Side-chain replacements in a nanobody designed against a PIN domain-containing protein

The starting design is a nanobody (VHH) whose three binding loops, CDR1 to CDR3, rest against a largely helical face of a PIN domain-containing protein. All structures and effects on binding described here are computed, not measured.

Target sequence: MFGFVLDCSVTISWLIPDERDDSTLKILEMLPEKGSIVPSIWPLEVGNVLLVAQRHKRITSEQRHSAIYALNQLPIKIDTLTSKNAFLETMELAELHNLTSYDASYLELAIRMNLPIATLDKKLIQVAKERKVSILK

Starting design: QVQLVESGGGMVQPGGSLRLSCAASGFIIGVTQMSWVRRAPGKGPEWVSTIFYLGIEINYADSVKGRFTISRDNAKNTLYLQMNSLKPEDTALYYCAADSVATKRIHWGQGTQVTVSS

In silico complex, binder last:
């Protein structure tokens, strides 16, 4: 059973030192027990942010490899319905709330699974509140 | 409940090696900032080494750099300190510490004694 939907923004705050945020460390500490689920785009988003950070010298190549290795050890399940719903429920949410389809995929997953979202993205927080989706804090 | 239990201390001659272990329960060390701190006879606590959550950063006190290595085994939920090229100055009670944001406190073990002498 999953405890929450994990957004890329929260994940990155754990992995890149200059984005460290005490509020998300509490979420990291509960993750091993509660487990999380993410849309299938999440690994691509996290991977891209890590690559860009490395290219801008915010982290080294060794730090990127270690970060990815650490993520693979956490109980983060990748949703299998993200692509199926991309042109359906996700598209409707994106249009209605003026979200990217990427952000809408997190909201769609949270609604479908009846789970809170862990996110630092202010737009996603606002829309989640409008849809009565709890923000994990 | 959080519990930390150190082991692996003992007597060793100068130049020798020891490996300390810290078995953790009640939380997951891999997502927690973990440190080794030592206390020599009659002295206050001295920070030795820290491994950050997810292993993103490891730091050492200058006095132990190049000689000590902090590591962990997430499957066993155990923190390690490999101590090489030991000196009499390394004689101390070594504590394992967990800095938990969730509990808003630092959790300590009881310590394990390391004695370096001829």
């Amino acid at each position: 059973m999953f405890g929450f939907v994990l957004d890329c923004s929260v994940t990155i705050s754990w992995l890149i030192p200059d984005e460290r945020d005490d509020s998300t460390l509490k979420i990291l500490e509960m993750l091993p027990e509660k487990g999380s689920i993410v849309p299938s785009i999440w690994p691509l988003e996290v991977g891209n942010v890590l690559l860009v950070a490395q290219r801008h010298k915010r982290i080294t190549s060794e730090q990127r490899h270690s970060a990815i290795y650490a993520l693979n050890q956490l109980p983060i399940k990748i949703d299998t319905l993200t692509s199926k719903n991309a042109f359906l429920e996700t598209m409707e949410l994106a249009e209605l709330h003026n979200l990217t389809s990427y952000d809408a995929s997190y909201l769609e997953l949270a609604i479908r699974m009846n789970l809170p979202i862990a996110t630092l993205d202010k737009k996603l927080i606002q829309v989640a509140k409008e849809r009565k989706v709890s923000i994990l804090k | 409940q959080v519990q930390l239990v150190e082991s692996g201390g003992g007597m060793v001659q100068p130049g020798g090696s020891l490996r300390l272990s810290c078995a953790a329960s009640g939380f997951i060390i891999g997502v927690t900032q973990m440190s080794w701190v030592r206390r020599a006879p009659g002295k206050g606590p001295e920070w030795v080494s820290t491994i950050f959550y997810l292993g993103i950063e490891i730091n050492y006190a200058d006095s132990v750099k190049g000689r000590f290595t902090i590591s962990r085994d997430n499957a066993k939920n155990t923190l390690y300190l490999q101590m090489n090229s030991l000196k009499p100055e390394d004689t101390a009670l070594y504590y394992c510490a967990a800095d938990s944001v969730a509990t808003k406190r630092i959790h300590w073990g009881q310590g394990t004694q390391v004695t370096v002498s001829s």

Residues are numbered sequentially along each chain, without an antibody scheme. In CDR1, I28 lies against target P32, and V31 against target L28, E29 and P32. In CDR2, F52, Y53 and E57 gather around target R20, while Y53, L54 and I56 cover a nonpolar patch of target W14, L15, L25, L28, A70 and L74. In CDR3, S100 and the backbone of V101 and A102 hydrogen-bond to target E29. Every replacement is in the binder, and each variant is made from and compared with the parent sequence, the best design so far.

The first variant is T32→R/Y53→A. T32 has no consistent target contact, while Y53 touches target W14, L25 and L28 and hydrogen-bonds to R20. Predicted binding is stronger, and both replacements enter the parent sequence. R32 now lies along target E29, and A53 only grazes target L25 and L28. Binder I56 gains target P17, though binder A102 loses its backbone hydrogen bond. A positive side chain beside the glutamate may help, as may removing a bulky ring, but the effects cannot be separated.

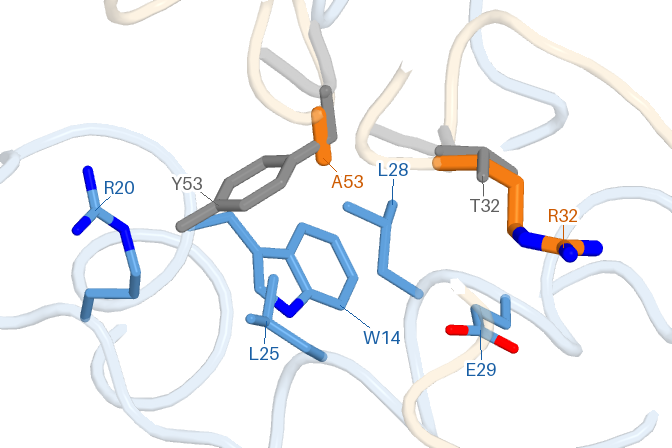
Y53→A and T32→R near target W14, R20, L25, L28 and E29, with old side chains gray, new ones orange and target residues blue. The close-ups each come from a single predicted structure, whose polar contacts are dashed; the text follows the consensus of the predictions, so the two can differ.

Next comes G30→L/F52→E/V101→A/A102→L. G30 makes no stable contact, F52 rests on target R20, V101 touches target D22, L25 and K26 and bonds to E29, and A102 skims target K26 and E29. Computed binding goes up, and all four are carried forward. L30 reaches target Q73 and L74, and E52 forms a salt bridge with target R20. A101 gives up only target D22, while L102 covers target K26, E29 and M30 and restores the backbone bond. Binder R32 also gains a salt bridge to target E29, and framework N74 a hydrogen bond to target Q73. Charge pairing and added nonpolar burial probably share the credit.

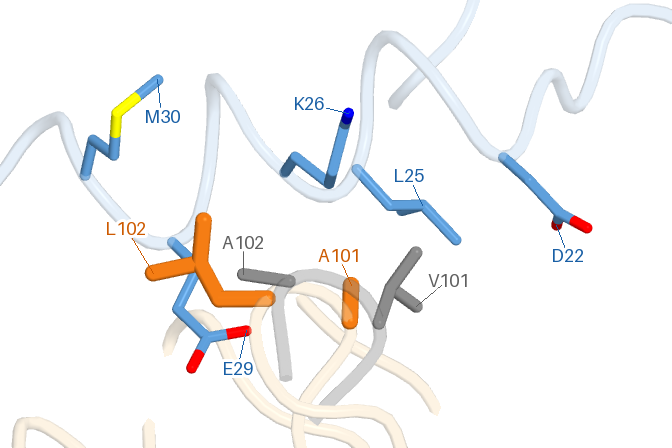
V101→A and A102→L beside target D22, L25, K26, E29 and M30.

L30→D/A101→Y replaces the leucine against target Q73 and L74 and the alanine against target L25 and K26. The pair is expected to hurt, so the parent sequence stays. Y101 adds a hydrogen bond to target R20, but D30 finds no lasting partner and binder N74 leaves target Q73. Aspartate probably suits the partly nonpolar site poorly, although the tyrosine may also carry a cost.

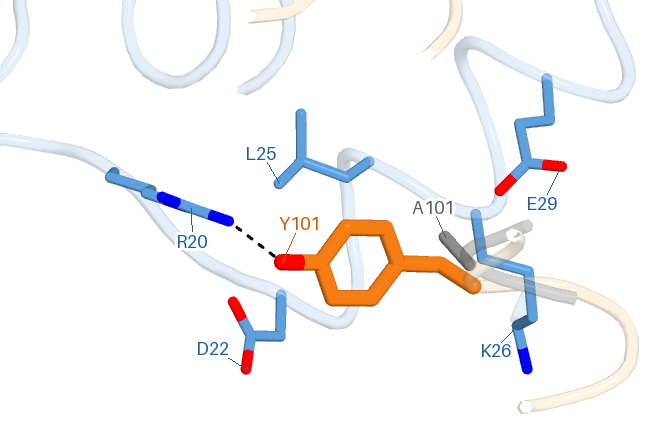
A101→Y with target R20, D22, L25, K26 and E29.

In A53→P/R105→K, the original alanine just brushes target L28 and the arginine has no regular target partner. Predicted binding is about the same, and neither replacement is kept. P53 lightly meets target L25 and L28, and K105 remains free, suggesting that these side chains contribute little.

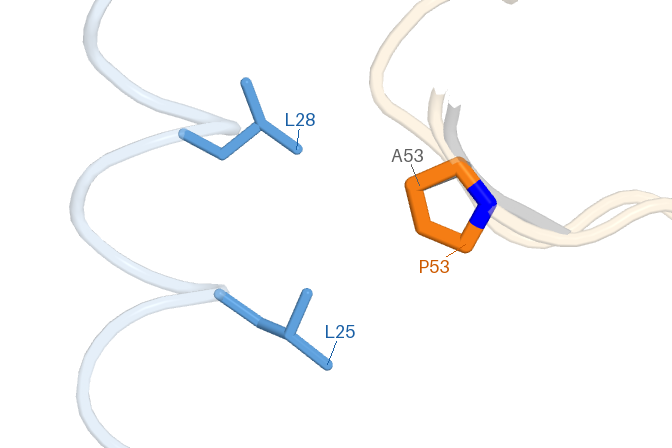
A53→P next to target L25 and L28.

A53→R/L54→Y/S100→Y/L102→Q alters two loops. A53 is near target L28, L54 nestles among target W14, L28, A70 and L74, S100 hydrogen-bonds to target E29, and L102 covers target K26, E29 and M30. Computed binding goes down sharply. The variant cannot be placed reliably on the target, so its contacts are unknown. Crowding by three larger side chains is one possible cause.

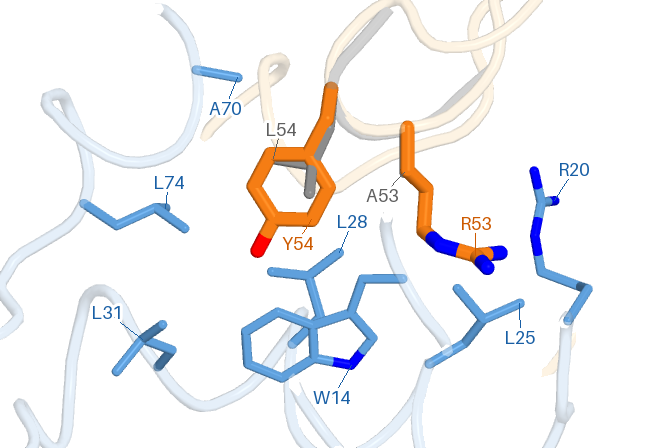
L54→Y and A53→R laid onto the parent's pose, near target W14, R20, L25, L28, A70 and L74.

I28→F/I56→V/E57→M/A101→D changes residues that touch, respectively, target P32, L15 and P17, P17 alone, and L25 and K26. Predicted binding is far weaker. F28 and M57 keep their partners, V56 trades target P17 for A67, and binder L54 slips from target L74 toward L15. D101 retains the backbone bond but loses target K26 and brings a negative charge close to target E29. That repulsion is a plausible contributor, though it is not tested alone.

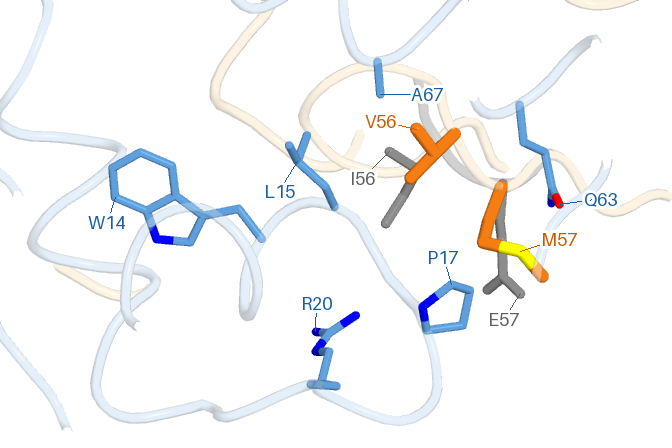
I56→V and E57→M among target W14, L15, P17, R20, Q63 and A67.

R32→Y/S100→E acts on two partners of target E29, the salt-bridging arginine and the hydrogen-bonding serine. It is expected to hurt greatly. Y32 still touches the glutamate but cannot pair with its charge, and E100 sets a like charge beside it. The binder shifts, and CDR3 loses contacts with target K26 and M30. Exchanging attraction for repulsion probably explains much of the loss.

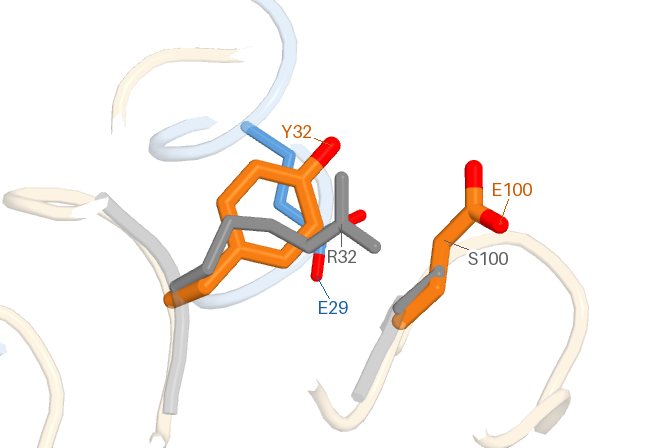
R32→Y and S100→E around target E29.

In V31→I/L54→I/E57→G/S100→M, the outgoing V31 touches target L28, E29 and P32, L54 sits in the nonpolar patch, E57 meets target P17, and S100 bonds to target E29. Computed binding falls steeply, and no dependable binding arrangement emerges. Methionine lacks the serine hydroxyl, and the isoleucines change shape at closely fitted sites, but there are no contacts to confirm either explanation.

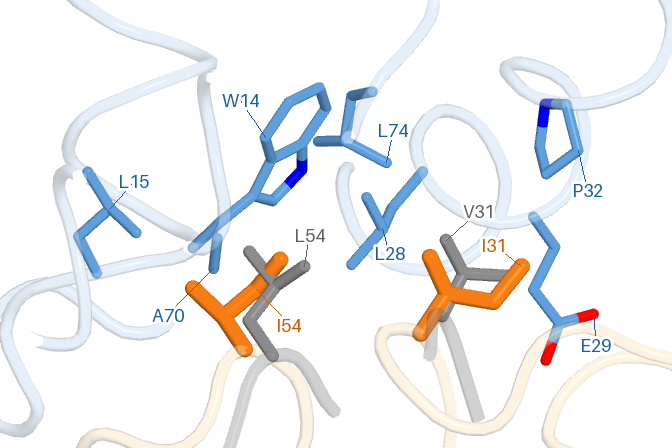
L54→I and V31→I with target W14, L15, L28, E29, P32, A70 and L74.

R32→Y/Q33→E/A101→V/L102→A involves the arginine paired with target E29, an unengaged glutamine, and the two CDR3 residues spanning target L25, K26, E29 and M30. Predicted binding is much weaker, with the binder's position left uncertain. Losing both the positive charge and the leucine's bulk may loosen its hold on that helix.

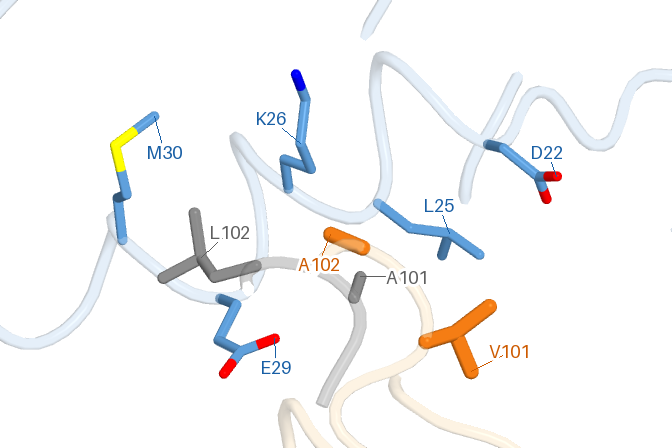
L102→A and A101→V superimposed on the parent's pose, beside target D22, L25, K26, E29 and M30.

With L54→V/G55→A/S100→T/L102→I, the affected residues are L54 in the nonpolar patch, G55 at the edge of target S66, S100 at target E29, and L102 on target K26, E29 and M30. The set is expected to hurt badly. V54 gains target L15 but loses W14 and L74, A55 has no regular contact, and I102 misses target M30. T100 keeps its hydrogen bond, while binder N74 loses target Q73. Valine and isoleucine branch closer to the backbone than leucine, so shape may matter here as well as hydrophobicity.

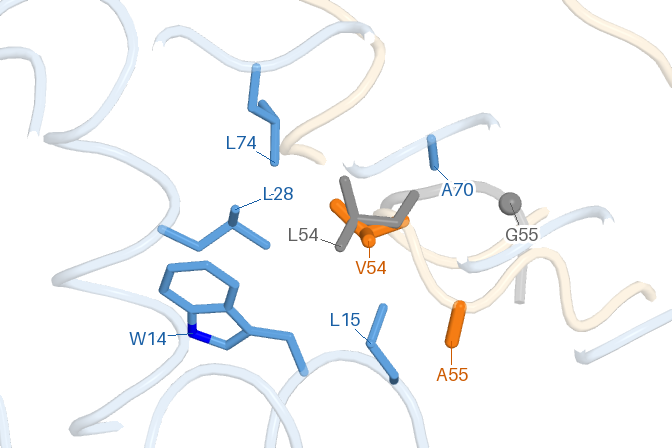
L54→V and G55→A facing target W14, L15, L28, A70 and L74.

L30→Y/L54→V/A101→P/L102→F replaces the leucines at target Q73, the nonpolar patch and target M30, along with the alanine whose backbone bonds to target E29. Computed binding goes down a long way, and the complex has no trustworthy geometry. Proline has no backbone NH to donate, and the aromatic rings may fit poorly, but both reasons are conjecture.

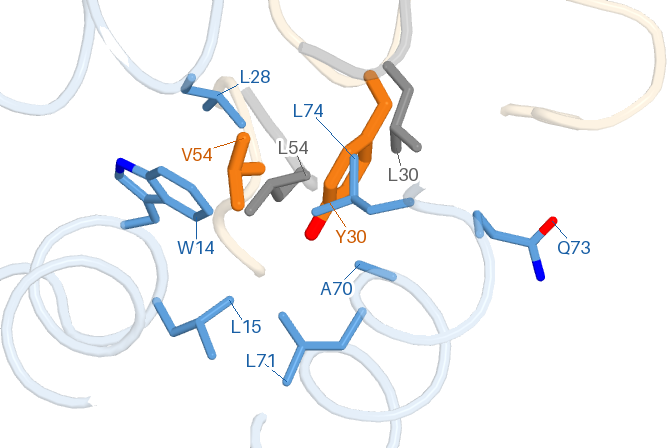
L54→V and L30→Y near target W14, L28, A70, Q73 and L74.

In I28→P/I56→V, the first isoleucine contacts target P32 and the second target L15 and P17. Predicted binding is essentially unchanged, and the parent sequence is retained. P28 still meets target P32, while V56 holds target L15 without P17. Both positions appear to accept a smaller nonpolar residue.

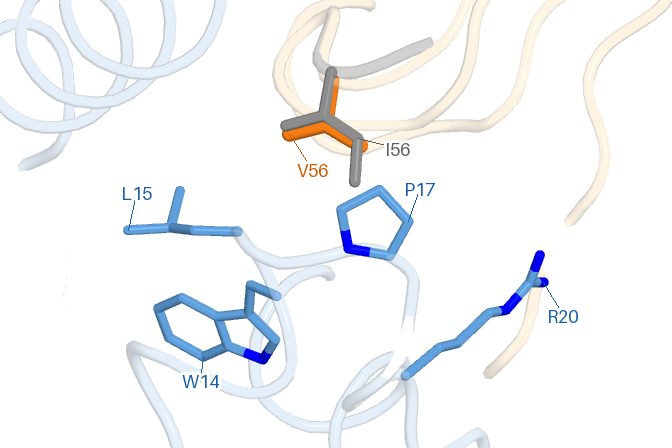
I56→V with target W14, L15, P17 and R20.

Q33→A/T103→E exchanges two residues that have no persistent contact with the target. Computed binding stays about level, and the pair is not adopted. The new side chains are likewise unengaged. Binder L30 loses target L74 and binder N74 fits less closely against target Q73, apparently at little cost.

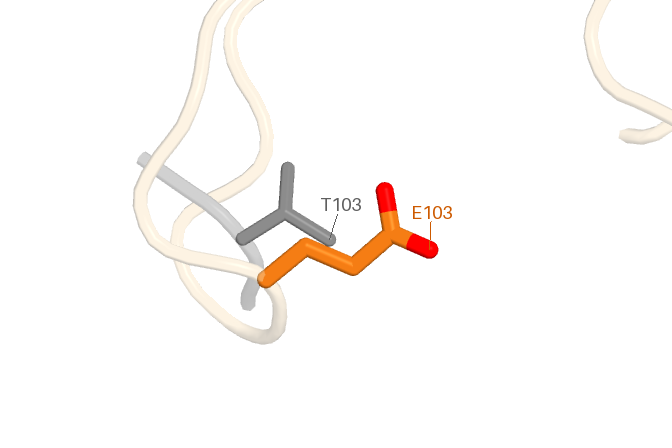
T103→E, with no target residue near enough to be drawn.

I28→P/K104→G changes the isoleucine on target P32 and a lysine without a settled target partner. It is expected neither to help nor to hurt, and the parent sequence stands. Proline preserves the contact and glycine makes none, which probably explains the indifference.

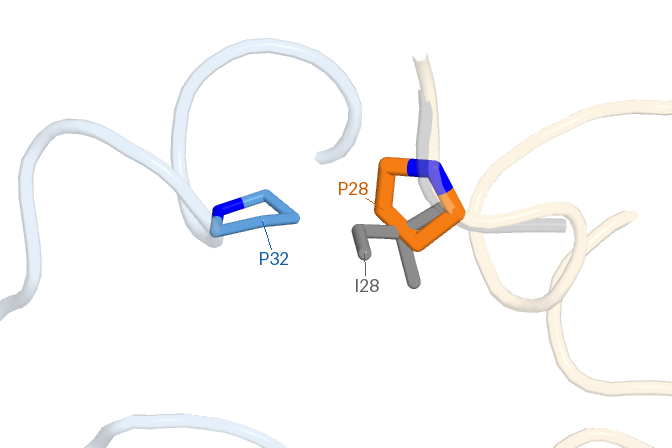
I28→P against target P32.

In L30→P/S100→G, the leucine lies on target Q73 and L74 and the serine bonds to target E29. Much weaker binding is predicted. P30 only grazes target L28, G100 scarcely reaches target E29, and binder L54 loses target L74. New CDR2 contacts with target L15 and Q63 seem unable to make up for the missing leucine and hydroxyl.

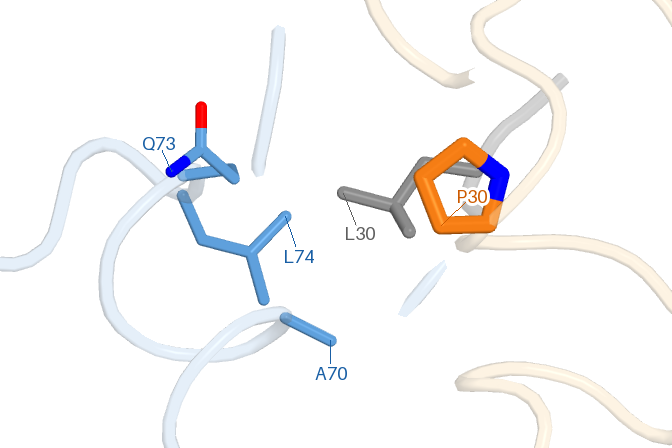
L30→P alongside target A70, Q73 and L74.

R32→K/S100→Y returns to the residues that give target E29 a salt bridge and a side-chain hydrogen bond. Computed binding drops markedly. K32 preserves the salt bridge, but Y100 makes only glancing contact with the glutamate, and CDR3 loses contacts with target K26 and M30. The large ring may lift the loop off the helix, although a cost from lysine cannot be excluded.

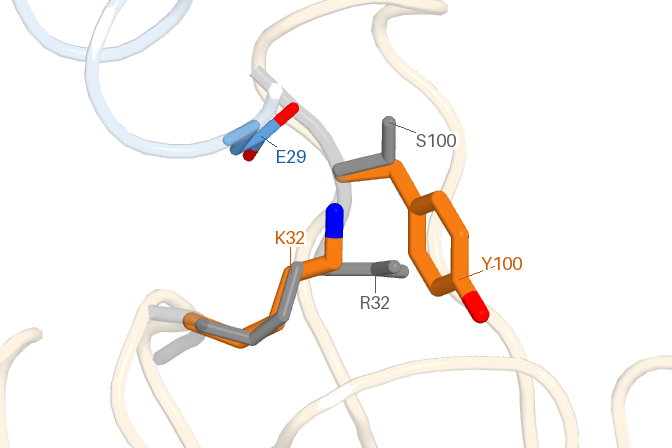
R32→K and S100→Y beside target E29.

L30→F/E52→D/L54→M/I56→H changes the partners of target Q73 and L74, of R20, of the nonpolar patch, and of L15 and P17. Together the replacements are expected to hurt severely. F30 adds target A70, D52 keeps the salt bridge, and H56 hydrogen-bonds to the backbone of target W14. However, M54 lacks target W14 and L74, binder E57 leaves target P17, and binder N74 leaves target Q73. A poorer fit across the patch may outweigh the additions.

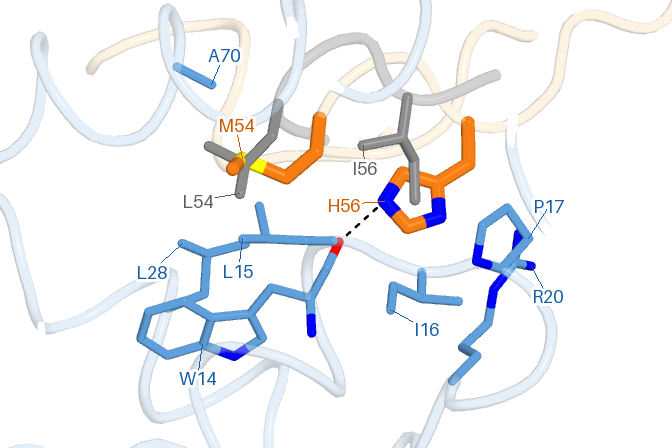
I56→H and L54→M among target W14, L15, P17, L28 and A70.

V31→W/R32→N/A101→Y/L102→Y replaces four residues that all engage target E29 and between them touch target L25, K26, L28, M30 and P32. Predicted binding is far weaker, and no credible placement is found. Three large rings may overcrowd the helix, while asparagine cannot supply the salt bridge.

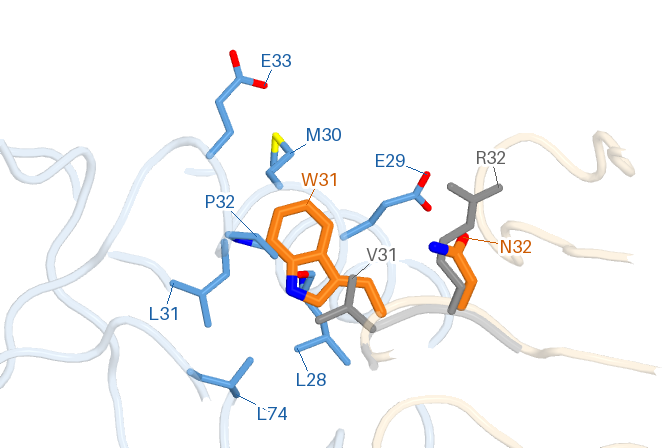
V31→W and R32→N laid onto the parent's pose, near target L28, E29, M30 and P32.

The best design overall is the second variant, which carries G30→L/T32→R/F52→E/Y53→A/V101→A/A102→L relative to the start. Its predicted binding is far stronger than the starting design's, and its interface is modelled with confidence.

Final design: QVQLVESGGGMVQPGGSLRLSCAASGFIILVRQMSWVRRAPGKGPEWVSTIEALGIEINYADSVKGRFTISRDNAKNTLYLQMNSLKPEDTALYYCAADSALTKRIHWGQGTQVTVSS

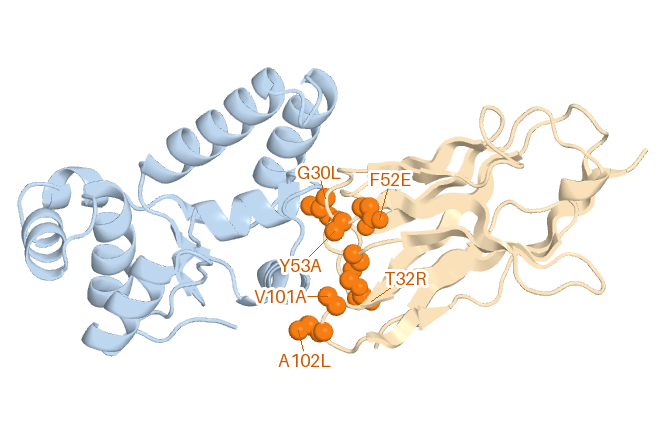
The whole final complex, with the target pale blue, the binder pale orange and side chains that differ from the start as orange spheres.

The predictions favor a binder that answers two target charges. Target E29 is held by binder R32, the small hydroxyl-bearing S100 and the backbone of A101 and L102, while target R20 pairs with binder E52. Around these, aliphatic side chains carry the interface: L54 among target W14, L28, A70 and L74, L30 at target Q73 and L74, V31 at target L28 and P32, and L102 reaching target M30. Small residues suit binder positions 53 and 101, and positions 28, 33, 56 and 103 to 105 tolerate at least some change.

The predictions disfavor acidic residues at binder positions 100 and 101, bulky ones at 100, and loss of the positive charge at 32. Every variant that replaces binder L30, L54, S100 or L102 has weaker computed binding, even with chemically similar substitutes. Because replacements always come in groups, these preferences are inferred, but they point to complementary charges at target E29 and R20 with closely fitting leucines around them.